Our target is a THUMP domain-containing protein from Metallosphaera: MDKFEQVRLLITTAPNKGNKCRTDVLNRLIPYDVEVRIEEPIKNVLLVYSKLPSVQCYGLVMSAPPACARKVYPVDQVTRAEYREIITSSLAMLQGKGGSVYVECILRSGNLDCRTLQMALGGYLRDKFKIDSKNFNLKLSINVLGEICTISLLRKDQEKVSVKSLS

Our starting design is a helical minibinder of 76 residues: NELSEEERDEVAEEQYELFQRSPLADPERIEQMSEKKLERFLLRLMRIIERAFRSGNFDGVDELLEELEEEIEEED

Backbone model:
């Protein structure tokens, strides 16, 4: 969908800190992309739009993370919130990989059944991966935002902002 | 409600095995299904699996999976 083109990050914020976090993230990215745009489609969840690749946006934000940011997801794919599109994109992203994986589906808004999606993906993946919620080397994080979702393939704790740096 | 993380992972693993016995376990098949058809049958399969694990009663699950496959093929 054209209106979700160039989504590079999904950022969760501390309660009621969406505006503060938007400003901090904007200031971090605007020197490298003057056209960067940040929306808050639901309270305390930000979408970052940029021409820069997701890995670069992620690196710029995480080099000096805003105090109000709780998690920063580099976005690898944006799909419609539809089971077939999410499943096929996820399996393609994991093609050729192995080891242990955890599938996380987070319903931020909308009606998609995350339990059903997680079960199906676990079923498709268990032949080539060990599905392990605790000791995984890859996490497939699916954030559902109404009619779309973002998909991030993460190393363990990659999205977490350090708690010690927030004091 | 008092399951440890290891116990939850073991239950999930058993559910994945049951999913793999279903007609929806083939990724190539689901690529050829419409989104509405896939959603309907995935949700129905989830209900079959959850009911079996919640009750501890797996009698008749194989018949339900066969009925699911027949209905999927009838809509093709």
């Amino acid at each position: 969908m054209d209106k979700f083109e160039q989504v590079r990050l999904l950022i969760t914020t501390a309660p009621n800190k969406g505006n503060k976090c938007r400003t901090d993230v904007l200031n971090r990215l605007i020197p490298y992309d003057v056209e960067v745009r940040i929306e808050e489609p639901i309270k305390n969840v930000l979408l970052v739009y940029s021409k820069l690749p997701s890995v670069q946006c992620y690196g710029l934000v995480m080099s000096a993370p805003p105090a109000c940011a709780r998690k920063v997801y580099p976005v690898d794919q944006v799909t419609r919130a539809e089971y077939r599109e999410i499943i096929t994109s996820s399996l393609a992203m994991l093609q050729g990989k192995g080891g242990s994986v955890y599938v996380e589906c987070i319903l931020r808004s909308g009606n998609l059944d995350c339990r059903t999606l997680q079960m199906a993906l676990g079923g498709y993946l268990r032949d080539k991966f060990k599905i392990d919620s605790k000791n995984f080397n890859l996490k497939l994080s699916i954030n559902v935002l109404g009619e779309i979702c973002t998909i991030s393939l993460l190393r363990k704790d990659q999205e977490k902002v350090s708690v010690k740096s927030l004091s | 409600n008092e399951l440890s993380e290891e116990e939850r992972d073991e239950v999930a693993e058993e559910q994945y095995e049951l999913f793999q016995r279903s007609p929806l376990a083939d990724p190539e098949r689901i690529e050829q299904m419409s989104e509405k058809k896939l959603e309907r049958f995935l949700l129905r399969l989830m209900r079959i699996i959850e009911r079996a694990f919640r009750s501890g009663n797996f009698d008749g699950v194989d018949e339900l999976l066969e009925e699911l496959e027949e209905e999927i093929e009838e809509e093709d």

Let's look at the site. The binder's first helix lies across target Gly122 and Gly123, beside Arg126. Its short second helix and neighbouring loops meet target Arg84 and Tyr124, while its third helix runs from target Tyr83 to Arg115, Thr116 and Met119.

All structures and outcomes here are computed rather than measured, with each effect drawn from a comparison of predicted interfaces. Every replacement is in the binder, and every trial builds on the running best.

## Trial 1

With p.Asp9Glu, p.Tyr16Ile and p.Met46Tyr introduced, predicted affinity for the target falls sharply. Binder Tyr16 originally covers a broad patch, including target Met119, Gly122 and Arg126. The variant cannot be placed reliably, so its contacts offer no explanation, and we keep the starting design.

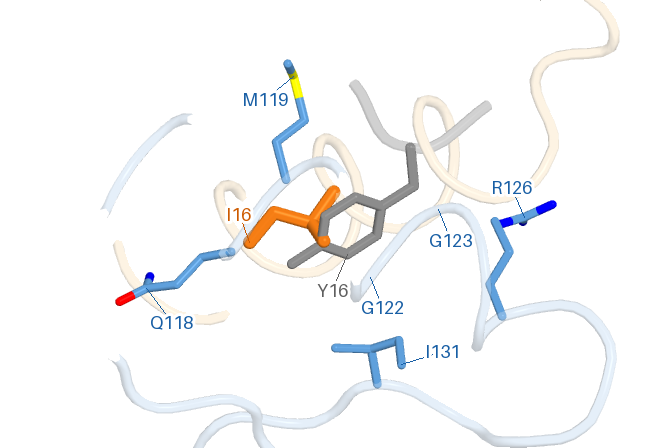
Here p.Tyr16Ile is laid onto the earlier pose, with the old side chain gray, the new one orange, and target residues including Met119 and Arg126 blue. The close-ups each come from a single predicted structure, whose polar contacts are dashed; the text follows the consensus of the predictions, so the two can differ.

## Trial 2

Applied to this binder, p.Asp9Glu, p.Glu13Gln and p.Met46Tyr are predicted to benefit binding. Binder Gln13 trades a salt bridge with target Arg126 for a hydrogen bond to the backbone of target Ile131, and binder Glu9 still bonds to target Ser133.

Binder Tyr46 rests on target Arg115, Thr116 and Met119, as methionine does, although binder Glu50 loses its salt bridge to that arginine. The ring may cover this patch better, but we cannot separate the three effects. This becomes the running best.

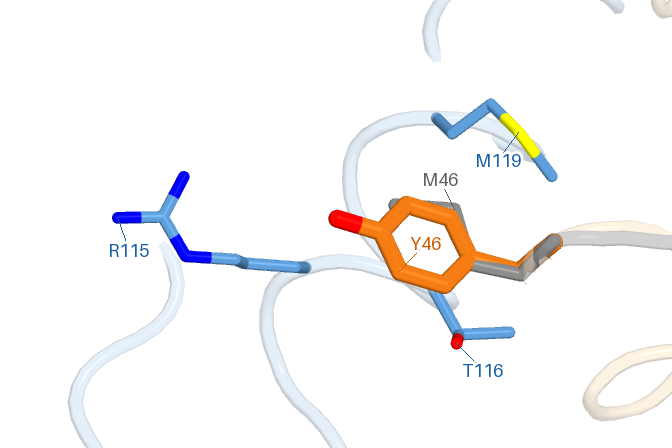
We see p.Met46Tyr beside target Arg115, Thr116 and Met119.

## Trial 3

What p.Arg44Lys, p.Tyr46Lys and p.Leu64Ala produce is weaker predicted binding. Binder Lys46 gains a salt bridge with target Asp113 but stops packing against target Arg115, which pairs with binder Glu50 again. Exposed charge pairs compete with water and may not repay the loss of the ring. Binder positions 44 and 64 make no lasting target contact, though they could affect the fold.

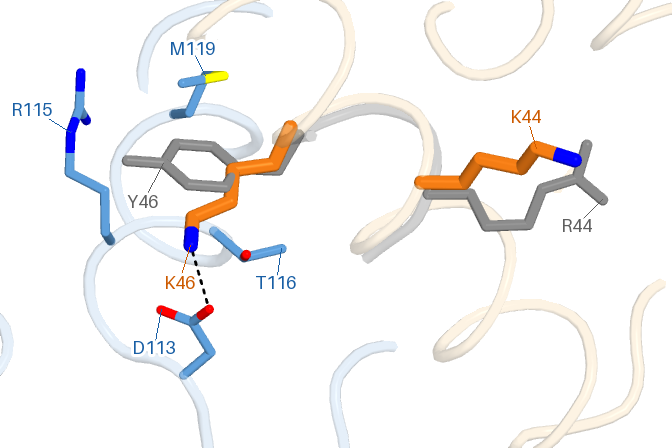
Both p.Tyr46Lys and p.Arg44Lys appear with target Asp113, Arg115, Thr116 and Met119.

## Trial 4

Consider p.Gln13Tyr, p.Leu24Glu, p.Leu45Trp and p.Ile49Met. Relative to the running best, predicted affinity is greatly lowered. Beforehand, binder Gln13 bonds to target Ile131, and binder Leu45 and Ile49 lie by target Met119. Larger side chains might crowd these spots, but we have no dependable structure to check.

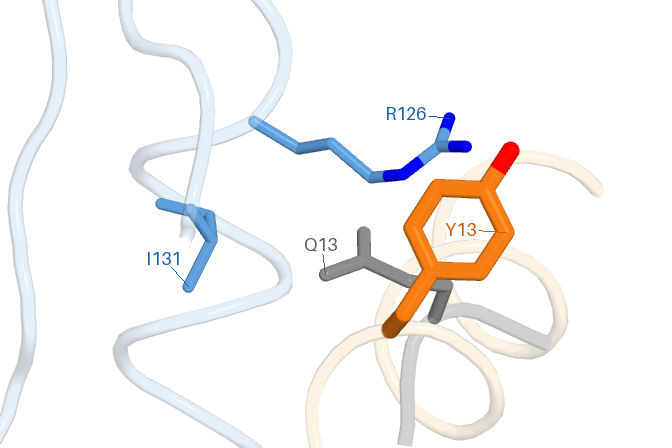
Laid onto the earlier pose, p.Gln13Tyr appears with target Arg126 and Ile131.

## Trial 5

With p.Gln15Glu, p.Tyr16Ile and p.Lys37Gln introduced, modelled affinity falls. Binder Ile16 keeps target Gly122, Arg126 and Ile131 but no longer reaches Met119. Binder Glu15 only grazes that methionine, and binder Gln37 has no steady partner. The second helix also loses packing against target Ile87, Thr88 and Tyr124, so the cost may be spread out.

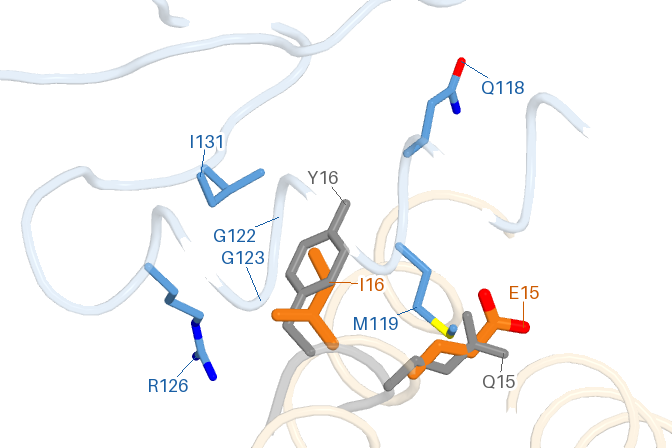
We see p.Tyr16Ile and p.Gln15Glu with target Met119, Gly122, Arg126 and Ile131.

## Trial 6

Applied together, p.Glu9Asp, p.Gln13Glu, p.Phe41His and p.Tyr46Gln are predicted to be detrimental to binding. The first two restore their starting contacts, and binder His41 stays off the target. Binder Gln46 touches the same residues as tyrosine, but binder Ile30, Glu31 and Ile49 lose packing. Again, recovered salt bridges seem insufficient to offset the other changes.

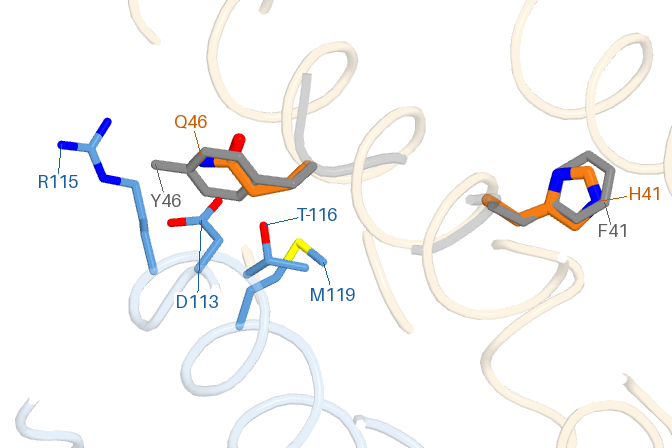
Here are p.Tyr46Gln and p.Phe41His, with target Asp113, Arg115, Thr116 and Met119.

## Trial 7

What p.Glu10Arg, p.Tyr16Ile, p.Pro27Leu and p.Glu31Asn produce is tighter predicted binding. Binder Ile16 again gives up target Met119, so that loss is tolerable in this company. Binder Leu27, like the proline, lies against target Leu91 and Tyr124. Binder Asn31 loosens the contact with target Thr88, and binder Arg10 has no steady target partner.

Elsewhere, binder Gln20 regains a hydrogen bond to target Arg126, and the backbone of binder Ile30 gains one to target Arg84. Perhaps removing the rigid proline lets the second helix settle differently, though no replacement is isolated. We carry all four forward.

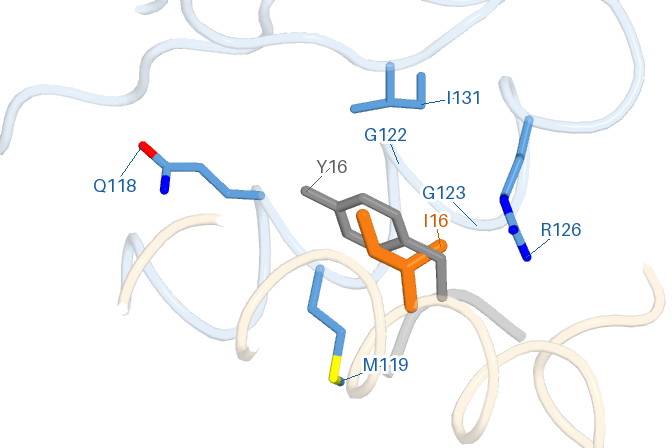
This view shows p.Tyr16Ile with target Met119, Gly122, Arg126 and Ile131.

## Trial 8

Consider p.Gln15Ile, p.Ile30Val, p.Glu35Leu and p.Leu43His. Against the new running best, computed affinity is much lower. Binder Glu35 hydrogen-bonds to the backbone of target Tyr83 and Arg84, which a leucine side chain cannot do, and binder Val30 only brushes the partners that isoleucine holds. These losses plausibly outweigh the new contacts of binder Ile15 with target Met119 and binder His43 with target Tyr83.

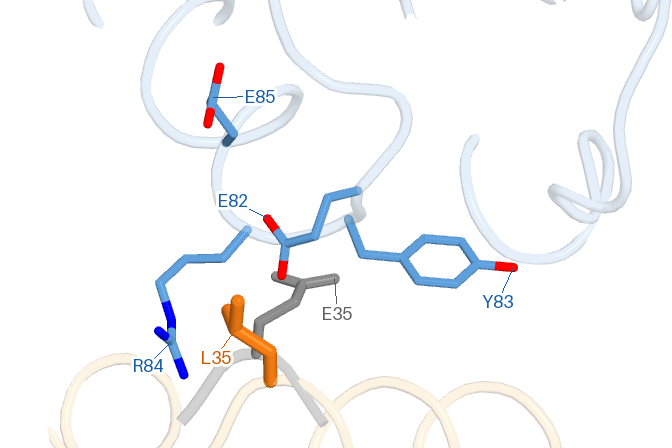
We see p.Glu35Leu with target Glu82, Tyr83, Arg84 and Glu85.

## Trial 9

With p.Glu17Asn, p.Met33Gln and p.Ser34Ile introduced, expected affinity drops steeply. Neutral asparagine cannot keep the salt bridge from binder Glu17 to target Arg126, and the other replacements alter the loop beside target Arg84. Either could matter, but no trustworthy arrangement emerges to tell us.

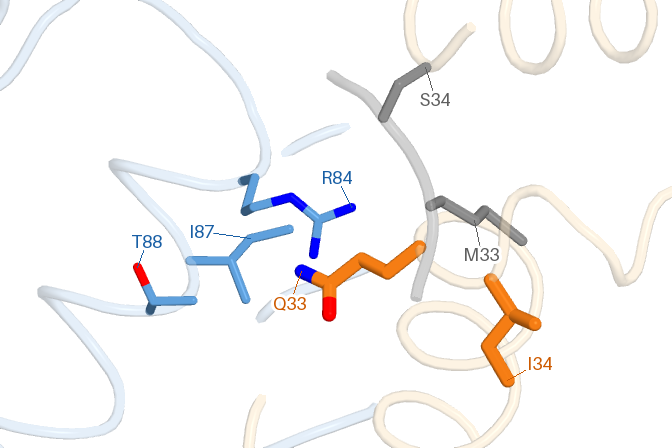
Overlaid on the earlier pose, p.Ser34Ile and p.Met33Gln appear with target Arg84, Ile87 and Thr88.

## Trial 10

Applied to this binder, p.Leu24Val, p.Met33Ala and p.Tyr46Leu are predicted to harm binding severely. Binder residues 24 and 33 use their backbones to bond to target Tyr124 and Arg84, respectively, so new side chains might act through loop shape. The ring at binder position 46 also disappears. With the variant's placement uncertain, the cause stays open.

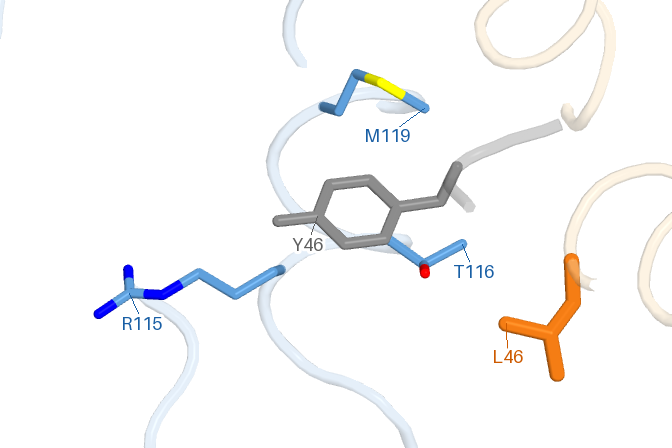
On the earlier pose, p.Tyr46Leu is drawn with target Arg115, Thr116 and Met119.

## Trial 11

What p.Ile16Tyr, p.Leu24Phe, p.Ala25Leu and p.Tyr46Asn produce is far weaker predicted binding, with no reliable complex. Earlier designs accommodate binder Tyr16, so suspicion falls more on the bulkier loop near target Tyr124, or on the small, polar asparagine replacing the ring against target Met119.

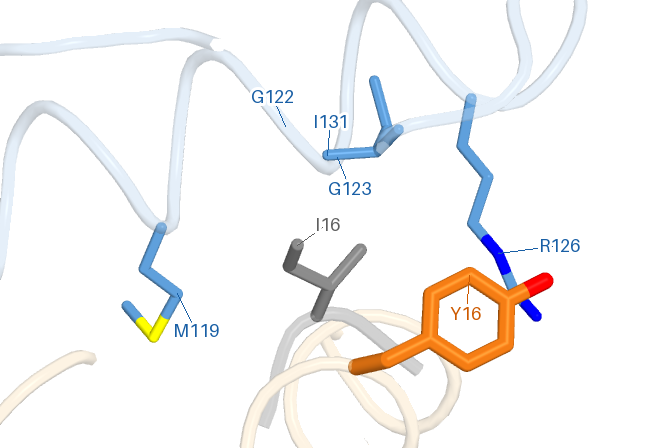
Here p.Ile16Tyr is superimposed on the earlier pose, with target Met119, Gly122 and Arg126.

## Trial 12

Consider p.Glu17Gln, p.Leu38Asp, p.Glu39Lys and p.Leu42Gln. Relative to the running best, modelled affinity is sharply lowered. Binder Leu38, Glu39 and Leu42 normally gather around target Tyr83. Making both leucines polar probably spoils that cover, and binder position 17 also loses the charge that pairs with target Arg126. The new contacts cannot be read with confidence.

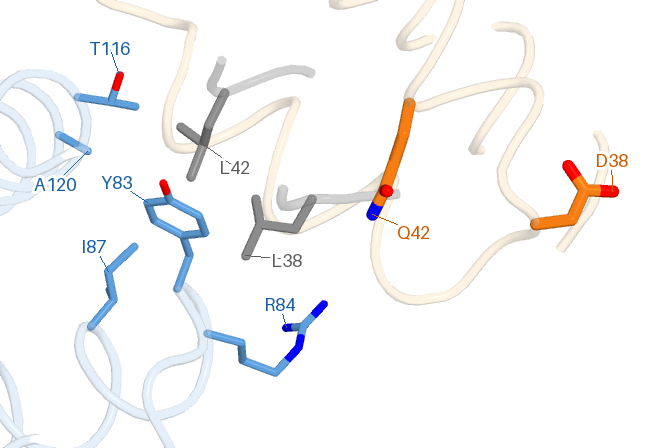
Laid onto the earlier pose, p.Leu42Gln and p.Leu38Asp appear with target Tyr83, Arg84 and Ile87.

## Trial 13

With p.Phe19Ser, p.Gln20His, p.Asn31Glu and p.Glu39Arg introduced, predicted affinity plunges. Binder Phe19 spans target Met119, Ala120, Gly123 and Tyr124, a surface serine is presumably too small to cover. Histidine may also miss the hydrogen bonds of binder Gln20. Both are inferences, since the variant finds no convincing position.

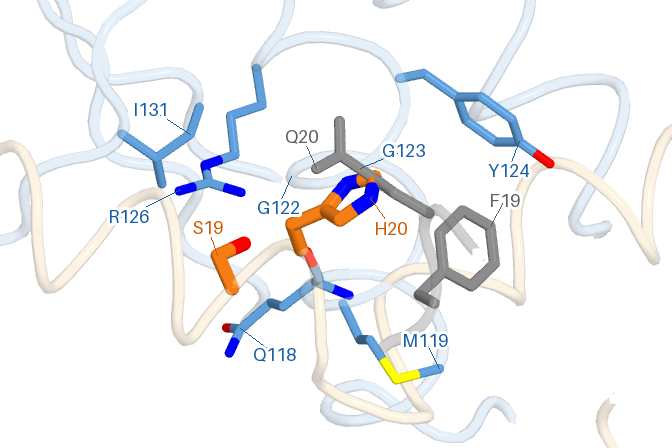
We see p.Gln20His and p.Phe19Ser on the earlier pose, with target Met119, Gly123, Tyr124 and Arg126.

## Trial 14

Applied together, p.Gln20Tyr, p.Leu24Val and p.Glu39Ile are predicted to be strongly detrimental to binding. Binder Gln20 bonds to target Arg126 and the backbone of Gly123, and a rigid ring may fit poorly so near that helix. The resulting structure is doubtful, however, and the other replacements could contribute.

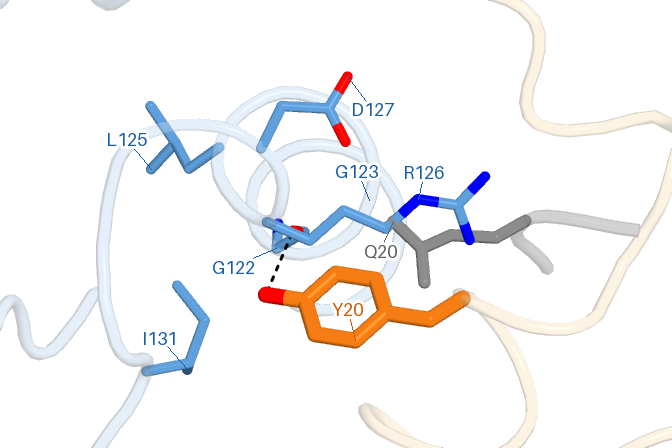
This view shows p.Gln20Tyr with target Gly123, Arg126 and Asp127.

## Trial 15

What p.Ile16Leu, p.Glu17Asp, p.Ala25Asp and p.Ile30Leu produce is much weaker computed binding, and the binder shifts. Its Leu16 only skims target Ile131, and its shorter Asp17 loses target Arg126, which now pairs with binder Asp25. Binder Leu30 keeps its contacts and adds target Ile87, but binder Gln13 loses its hydrogen bond. Side-chain length and branching may matter here, or the new charge may draw the binder out of register.

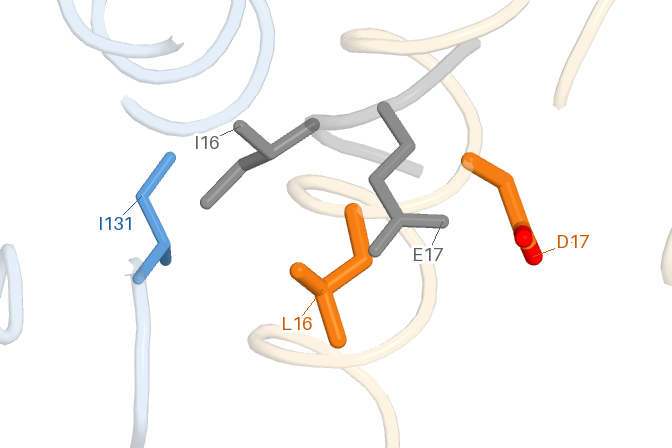
With the old binder laid onto the new pose, p.Ile16Leu and p.Glu17Asp appear with target Ile131.

## Trial 16

Consider p.Gln20Asp, p.Ile30Glu and p.Ile49Tyr. Relative to the running best, expected affinity is far lower. Aspartate may be too short for the bonds of binder Gln20, glutamate puts charge where binder Ile30 meets target Tyr124, and tyrosine adds bulk near target Met119. The complex is too uncertain to distinguish these explanations.

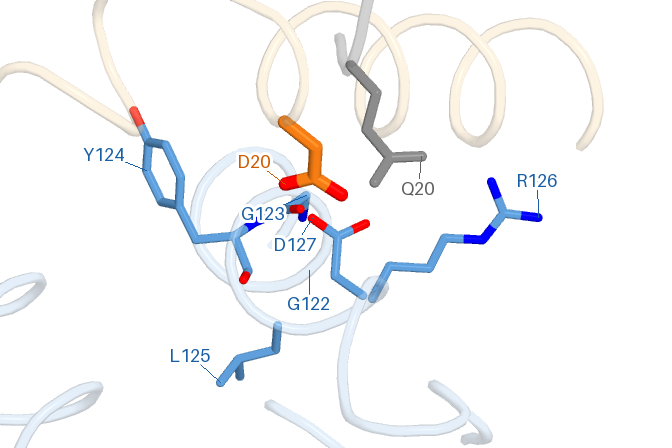
Set on the earlier pose, p.Gln20Asp appears with target Gly123, Arg126 and Asp127.

## What this target wants

The best design overall comes from trial 7 and is predicted to bind better than the start. It carries p.Asp9Glu, p.Glu10Arg, p.Glu13Gln, p.Tyr16Ile, p.Pro27Leu, p.Glu31Asn and p.Met46Tyr.

Here is its sequence: NELSEEERERVAQEQIELFQRSPLADLERINQMSEKKLERFLLRLYRIIERAFRSGNFDGVDELLEELEEEIEEED

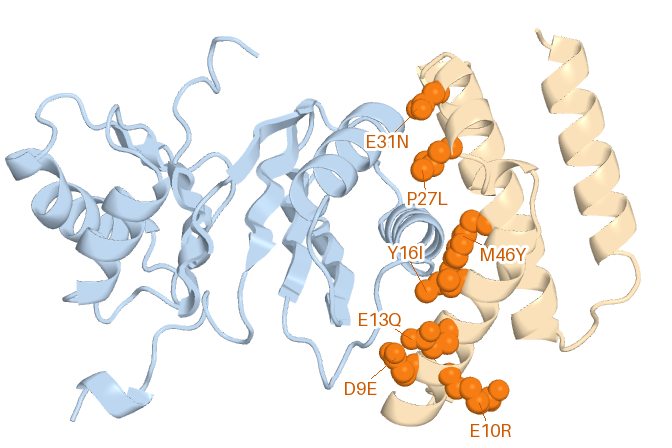
The whole final complex shows the target in pale blue, the binder in pale orange, and side chains changed from the start as orange spheres.

Because replacements always come in groups, our lessons about single positions are tentative. On the binder's first helix, the predictions favor Gln13 reaching the backbone of target Ile131, aromatic Phe19 over target Gly123, and Glu17 and Gln20 making polar bonds to target Arg126. Binder position 16 accommodates isoleucine or tyrosine, depending on context.

Further along, they favor nonpolar binder Leu27 and Ile30 against target Tyr124, and binder Leu38 and Leu42, with Glu39, around target Tyr83. They also favor a hydrogen-bond acceptor at binder position 35 and tyrosine at 46, covering target Arg115, Thr116 and Met119.

The predictions disfavor combinations that make these nonpolar positions polar, alter binder Glu17 or Gln20, or disturb the binder loops at Leu24 and Met33. They also caution against giving up packing to gain a salt bridge.